The target is a bacterial protein containing a DUF6036 domain, and the sequence used here may cover only that domain. The binder is an antibody Fv.

The site is mostly helical, with a short loop at G122 and S123. It includes the acidic residues E124 and D128, the arginines R149, R165, R169 and R177, and nonpolar side chains such as F127, I152, A172 and I173. All structures and binding outcomes here are computed predictions, not measurements.

Target sequence: MRELINSERLRTFLDALGQAIRFPVRLYLVGGTSLIHFGLKEQTVDIDLSWEVDVKNQTELIEVLRNLKEKLNMSIEEASPKEFIPLPAGWRDRCLWAGRFGPVDVFHFDPYSTALSKIDRGSEVDFDDVAQLLAAGKITMEKLEQCCREIIPLMGAASLRQDPRRFQRNFAILKQRIG

Starting binder: VH: EVQLQQSGPELVQPGASVKISCKTSGYTFTRYAVHWVKQSHGKSLEWIGGINPRNGRTSYKQSFKDKATLTVDKSSSTAYMELNSLTSEDSAVYYCATIVLLYWGQGTLVTVSA VL: DILLTQSPAILSVSPGERVSFSCRASQSIWNNLHWFQQRINGSPRLLIEYASYLESGIPSRFSGSGSGTDFTLTINSVESEDIADYYCQQIESVPWTFGSGTKLEIK

Predicted structure:
Amino acid sequence: MRELINSERLRTFLDALGQAIRFPVRLYLVGGTSLIHFGLKEQTVDIDLSWEVDVKNQTELIEVLRNLKEKLNMSIEEASPKEFIPLPAGWRDRCLWAGRFGPVDVFHFDPYSTALSKIDRGSEVDFDDVAQLLAAGKITMEKLEQCCREIIPLMGAASLRQDPRRFQRNFAILKQRIG
Amino acid sequence: EVQLQQSGPELVQPGASVKISCKTSGYTFTRYAVHWVKQSHGKSLEWIGGINPRNGRTSYKQSFKDKATLTVDKSSSTAYMELNSLTSEDSAVYYCATIVLLYWGQGTLVTVSA
Amino acid sequence: DILLTQSPAILSVSPGERVSFSCRASQSIWNNLHWFQQRINGSPRLLIEYASYLESGIPSRFSGSGSGTDFTLTINSVESEDIADYYCQQIESVPWTFGSGTKLEIK
Repeated sequence: MRELINSERLRTFLDALGQAIRFPVRLYLVGGTSLIHFGLKEQTVDIDLSWEVDVKNQTELIEVLRNLKEKLNMSIEEASPKEFIPLPAGWRDRCLWAGRFGPVDVFHFDPYSTALSKIDRGSEVDFDDVAQLLAAGKITMEKLEQCCREIIPLMGAASLRQDPRRFQRNFAILKQRIG
Repeated sequence: EVQLQQSGPELVQPGASVKISCKTSGYTFTRYAVHWVKQSHGKSLEWIGGINPRNGRTSYKQSFKDKATLTVDKSSSTAYMELNSLTSEDSAVYYCATIVLLYWGQGTLVTVSA
Repeated sequence: DILLTQSPAILSVSPGERVSFSCRASQSIWNNLHWFQQRINGSPRLLIEYASYLESGIPSRFSGSGSGTDFTLTINSVESEDIADYYCQQIESVPWTFGSGTKLEIK
């Protein structure tokens, strides 16, 4: 059976990736993977990633990731936060540098965008993850509220799955849960 | 189907305490805060406080911090509010509500006799 | 604490009339305004979430509008079952607060 991903297994993956490729990659740790690397979560099911790479190297990067998935027996998934929520302005500048592994520059995806995606999904684990980001000072409630108000009017424009009423209710539930 | 069933009316003397129960069903008790609301006769609704059933953390309106104590029993999916040192000003209907005040109990009348 | 001022205290109308309830907040609450109906001897019933979202099972003659500090609940064509007290509530910040209510009467 597939083992869960902890901090040690995430590091093993990043080391292997950095050794396997010879071209620059900007890699984003998304969702639970970001929390594992922050040390705020002990385990996650998948390594969730987003990346930026020269288009000529895209196919090779995907093949390397597929080979590492098999070699390391890990669930490695491409995750695009834009598919679930509108991203608040300035998200690129809020990504946090996490280290360099060979030619790979690794960042935490914007912790505010990560929190908003988890609020949108609204599971028990998602709310616990947002609470951990708040407690560790990676996000503030004040800024998170500003981000919520920015994106709510934009929900539904790109995807009918986006539901601003459900999102607002989830955010209210989160605030009561952590207050 | 979500239901909040409150304990029955209370007739009590000044200085006494009363404990109101709010038994919930039809949803995951630990997911949503339980809130308590006071309504005095002929007056508006007043939020007393809320409790997170998962960890027991509470939030109170300042005027109720020394008046009300909120607790939960996870095993019976029941929330409680205890009102202490009762005076005539505490005579009211008290409601429990959950899921950001979407579902309400039927109310509990508390009458503090002169 | 955020003060909600409802006006008027009493609305008296004939069946089929359009009525509007006013709620004003002492500071901006964006769209964090809910509307409740309370019939005699009943519990409060959520009608409108976040200024304008009609709750499931509420008749379409009810609608809400506004943002910031000024909010309106409207009943397009009043029915006898709408006789009740109506309250606004803010969810912007703790402590949550309610307006003093508007009583709807049918002539």

Binder residues are marked HC (heavy chain) or LC (light chain) and numbered sequentially along each chain, while unmarked residues belong to the target. Each design is compared with its parent, the best design up to that point.

## HC R54S and LC Y53S

Relative to the starting design, HC R54S with LC Y53S is predicted to disfavor complex formation. In the parent, HC R54 in CDR-H2 forms a salt bridge with D128 and lies against R177 despite their like charges, while LC Y53 in CDR-L2 rests on R165. The double variant has no reliable modelled pose. Serine is probably too small for these contacts, but neither substitution can be blamed individually, and both are dropped.

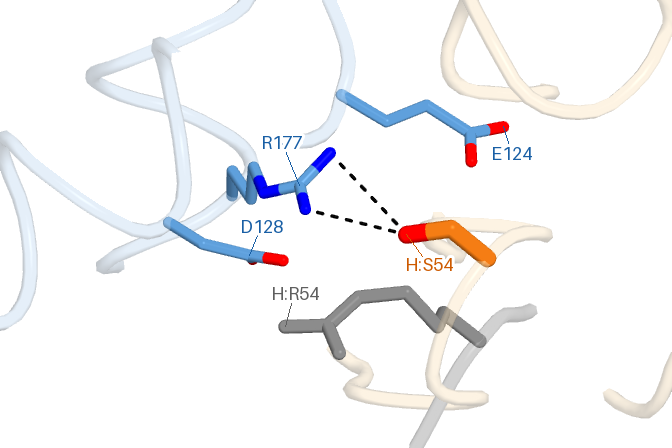
HC R54S near E124, D128 and R177, with the old side chain in gray, the new one in orange and target residues in blue. Dashes in these pictures mark polar contacts in a single prediction; the text goes by what most predictions agree on, which may be fewer bonds.

## LC E92L

Following LC E92L, the binder is expected to bind more weakly. The CDR-L3 glutamate pairs with R149, and with leucine in its place no dependable pose emerges. Leucine cannot offset the arginine's charge, which suggests that the salt bridge helps anchor the light chain. The glutamate stays.

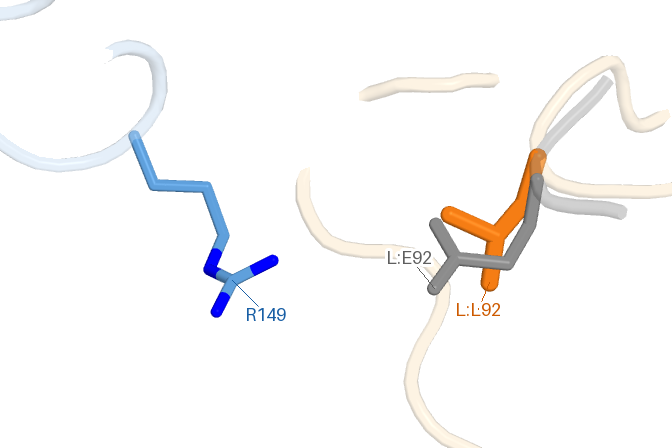
LC E92L beside R149.

## HC V100L

If the binder undergoes HC V100L, its complex is predicted to form far more readily. Valine at this CDR-H3 position touches only A172, whereas leucine also reaches R169 and I173. The extra carbon apparently lets it cover more nonpolar surface without burying a polar group. This design becomes the parent.

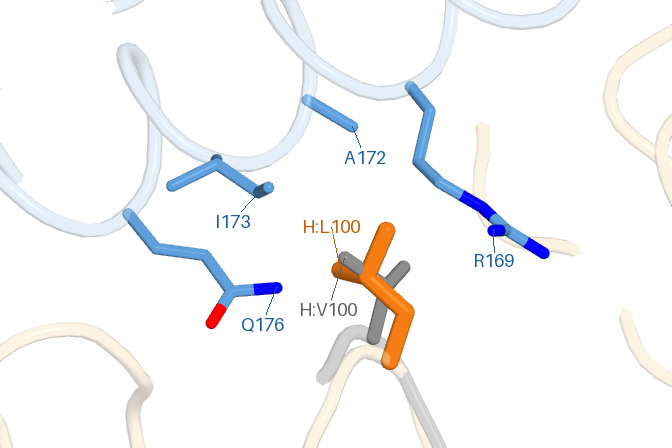
HC V100L with R169, A172, I173 and Q176.

## LC N31Y

Once LC N31Y is introduced, the Fv becomes a weaker binder in the model. The CDR-L1 asparagine hydrogen-bonds to Q168, which tyrosine only grazes, and neighboring LC W30 loses its contact with I152. The bulky ring may be hard to accommodate here, and the substitution is discarded.

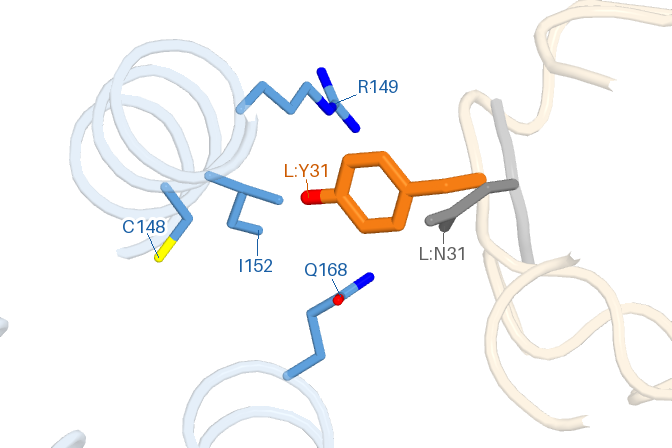
LC N31Y with C148, R149, I152 and Q168.

## LC L54A

LC L54A seems to leave predicted complex formation essentially unaffected. This CDR-L2 residue hydrogen-bonds to R165 through its own backbone, and alanine does the same. The leucine side chain therefore appears to add little at the interface, although the parent is retained.

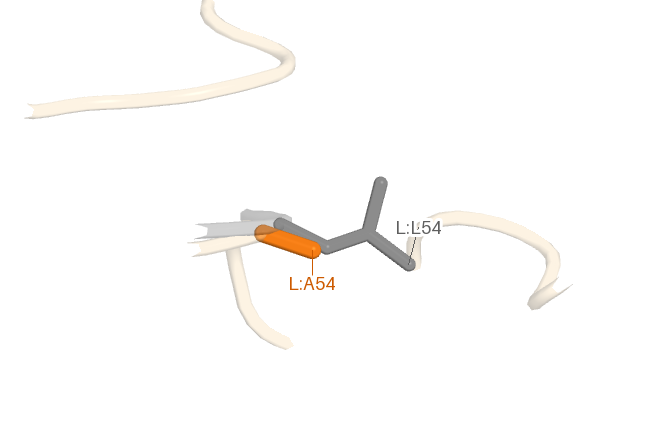
LC L54A, with no target residue close enough to draw.

## HC T30L and HC A33V

Following HC T30L and HC A33V, both in CDR-H1, the binder is predicted to bind more strongly. HC position 30 has no persistent target contact with either residue. At HC position 33, valine settles against Q176, which alanine scarcely reaches.

Nearby, HC R31 gains a backbone hydrogen bond to R177, though their like charges also come close, and HC R54 gains a salt bridge with E124. A closer fit of the loop is plausible, but the two contributions cannot be separated. Both substitutions carry forward.

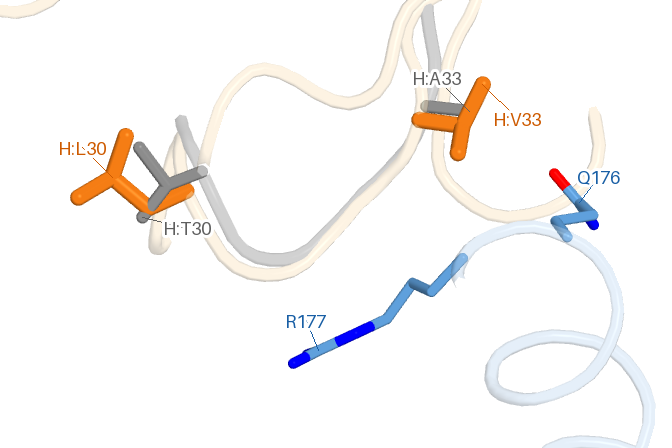
HC A33V and HC T30L, shown with Q176 and R177.

## HC R31N and HC L100K

With HC R31N and HC L100K, the complex is expected to form far less readily. In the parent, HC R31 in CDR-H1 pairs with E124, lies against F127 and hydrogen-bonds to the G122 backbone, while HC L100 covers R169, A172 and I173.

The variant cannot be placed with confidence. Asparagine lacks arginine's reach and charge, and lysine would bring a positive charge to a nonpolar patch beside R169. Either could be responsible, and neither is kept.

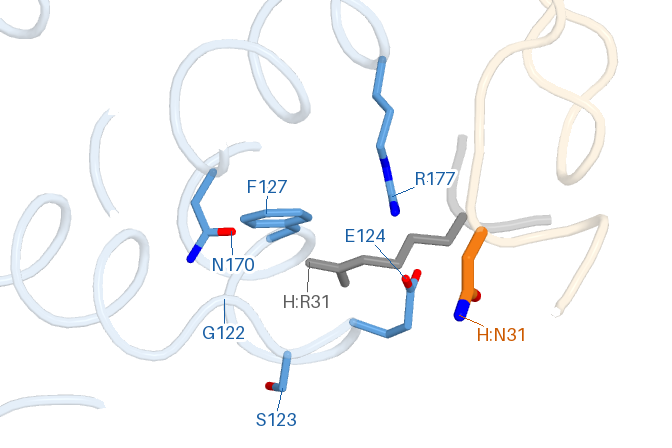
HC R31N, laid onto the parent's pose, with G122, S123, E124, F127, N170 and R177.

## LC E49D

Once LC E49D is introduced, predicted binding is neither appreciably tighter nor weaker. The shorter aspartate at this framework position gives up packing against R165 but preserves the salt bridges to R165 and R169. Charge seems to matter more than length here. The parent is unchanged.

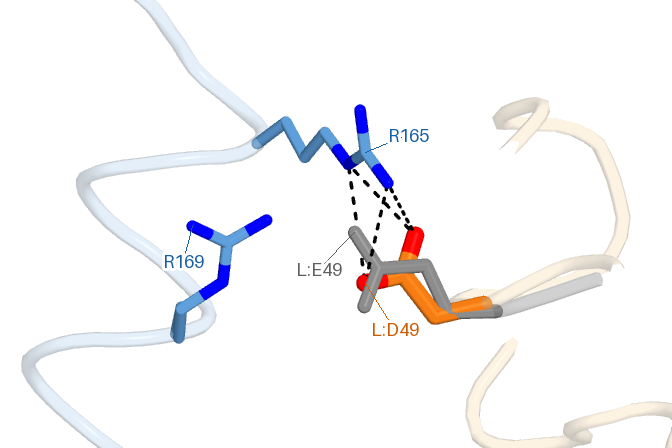
LC E49D with R165 and R169.

## LC Y50E

Relative to the parent, LC Y50E has little effect on predicted complex formation. The CDR-L2 tyrosine lies across Q168 and R169, whereas glutamate hydrogen-bonds to Q168.

The surrounding contacts rearrange. LC N31 and LC N32 lose their hydrogen bonds to Q168, and LC L54 loses its backbone bond to R165. In exchange, LC Y53 bonds to Q168, HC R31 meets I173 and HC N52 packs against R177. Gains and losses may cancel, and the tyrosine stays.

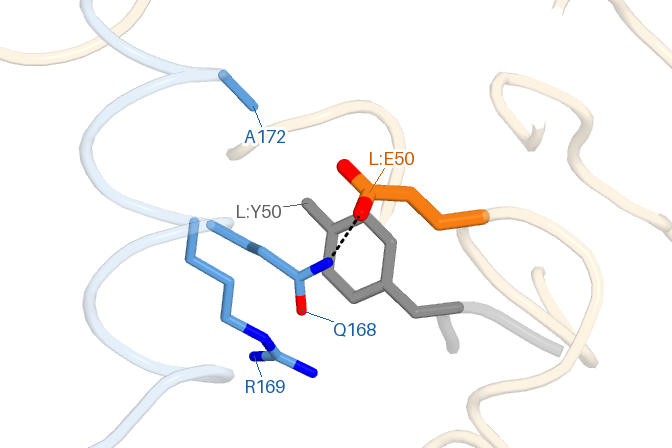
LC Y50E with Q168, R169 and A172.

## HC R31K

Following HC R31K, modelled binding is weaker. Lysine preserves the hydrogen bonds involving G122 and R177, but it touches E124 without forming a salt bridge and no longer contacts F127. HC R54 also loses its bridge to E124.

Positive charge alone thus appears insufficient. Arginine's flat guanidinium group probably suits both ion pairing and packing against an aromatic ring, and it is retained.

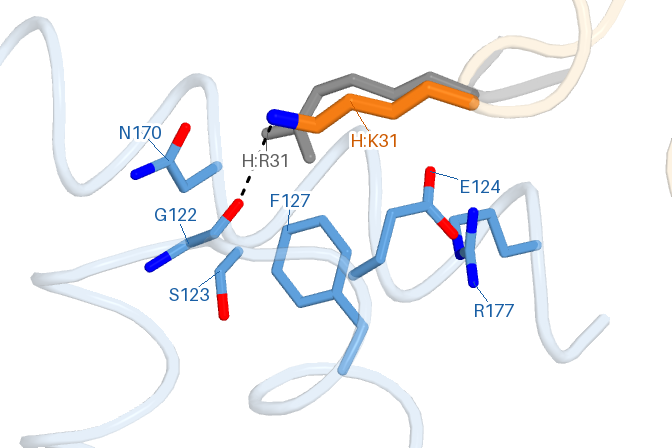
HC R31K with G122, S123, E124, F127, N170 and R177.

## LC P95R

If the binder undergoes LC P95R, its complex is predicted to form more readily. Neither residue at this CDR-L3 position holds a steady contact with the target. Elsewhere, HC H35 gains packing against Q176, and LC Y50 gains a hydrogen bond to the Q168 backbone. Replacing proline might let the loop settle differently, but direct contacts do not explain the gain. This design becomes the parent.

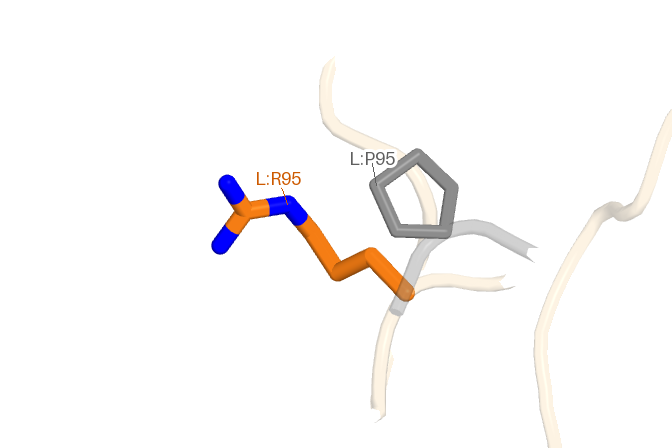
LC P95R, with no target residue near enough to show.

## HC R31T

Once HC R31T is introduced, the Fv is expected to be a weaker binder. Threonine keeps the backbone bond to R177 but replaces the E124 salt bridge with a hydrogen bond and loses G122 and F127. A new backbone bond from LC E92 to K175 apparently does not compensate. As with lysine, part of arginine's role goes unfilled, and the substitution is dropped.

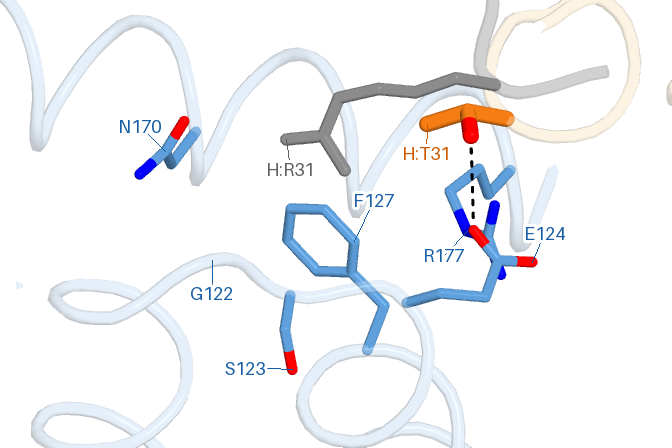
HC R31T with G122, S123, E124, F127, N170 and R177.

## LC N31S

LC N31S seems to leave predicted complex formation about where it is. Serine makes no lasting target contact, so the hydrogen bond to Q168 disappears, as do the contacts of LC N32 with Q168 and LC W30 with I152.

Tyrosine here also sacrifices the hydrogen bond and the I152 contact, so its penalty more likely reflects bulk than those losses. The parent is retained.

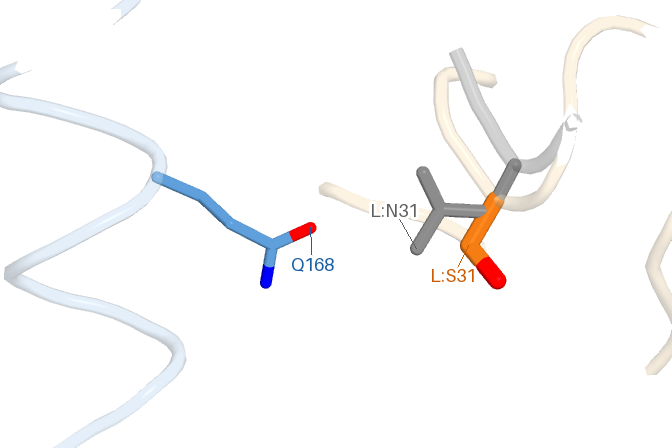
LC N31S beside Q168.

## HC H35Y

Following HC H35Y, the binder is predicted to bind about as strongly as before. In CDR-H1, histidine and tyrosine each hydrogen-bond to Q176 and pack against it, so either polar ring seems adequate. HC R57 gains contact with G179 and LC E55 a salt bridge with R169, without a clear net benefit. The histidine stays.

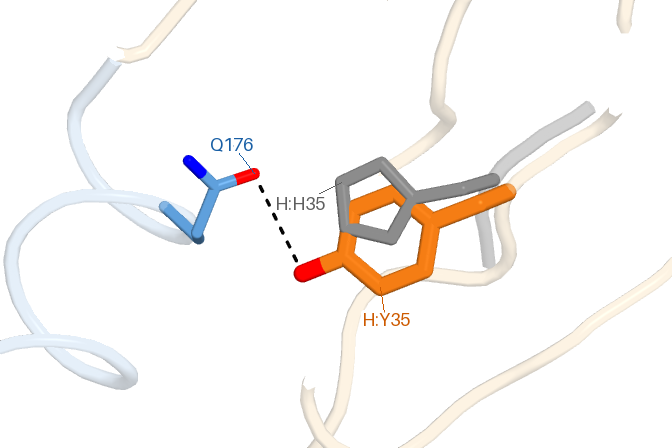
HC H35Y beside Q176.

## What the target favors

The best design combines HC T30L, HC A33V, HC V100L and LC P95R. It has a confidently modelled interface and is predicted to bind far better than the start.

Final binder: VH: EVQLQQSGPELVQPGASVKISCKTSGYTFLRYVVHWVKQSHGKSLEWIGGINPRNGRTSYKQSFKDKATLTVDKSSSTAYMELNSLTSEDSAVYYCATILLLYWGQGTLVTVSA VL: DILLTQSPAILSVSPGERVSFSCRASQSIWNNLHWFQQRINGSPRLLIEYASYLESGIPSRFSGSGSGTDFTLTINSVESEDIADYYCQQIESVRWTFGSGTKLEIK

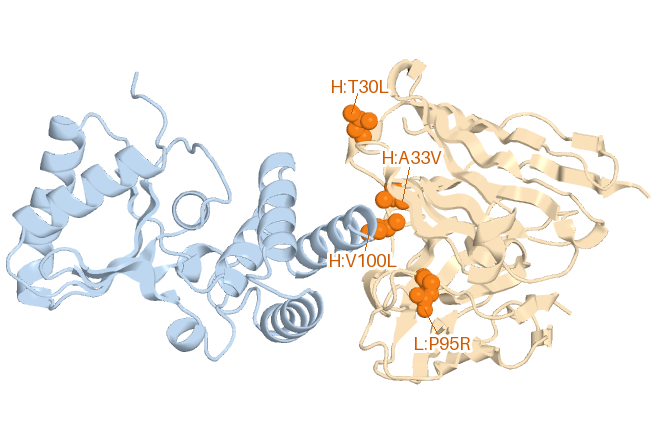
The final complex, with the target in pale blue, the binder in pale orange and side chains that differ from the start as orange spheres.

On the heavy chain, the predictions favor leucine at HC 100 against A172 and I173, and arginine at HC 31 against E124 and F127. HC R54 pairs with E124 and D128, and HC V33 with HC L30 is favored, although these positions are tested only in combinations. Q176 accepts either histidine or tyrosine at HC 35.

On the light chain, the predictions favor acidic partners for the target's arginines: glutamate at LC 92 for R149, and either acid at LC 49 for R165 and R169. Arginine is preferred to proline at LC 95, apparently indirectly, while LC 50 and LC 54 tolerate the replacements tried.

The predictions argue against replacing HC R31, even with lysine, placing a large ring at LC 31, or exchanging LC E92 for leucine. They also disfavor two pairs: serines at HC 54 and LC 53, and lysine at HC 100 with asparagine at HC 31.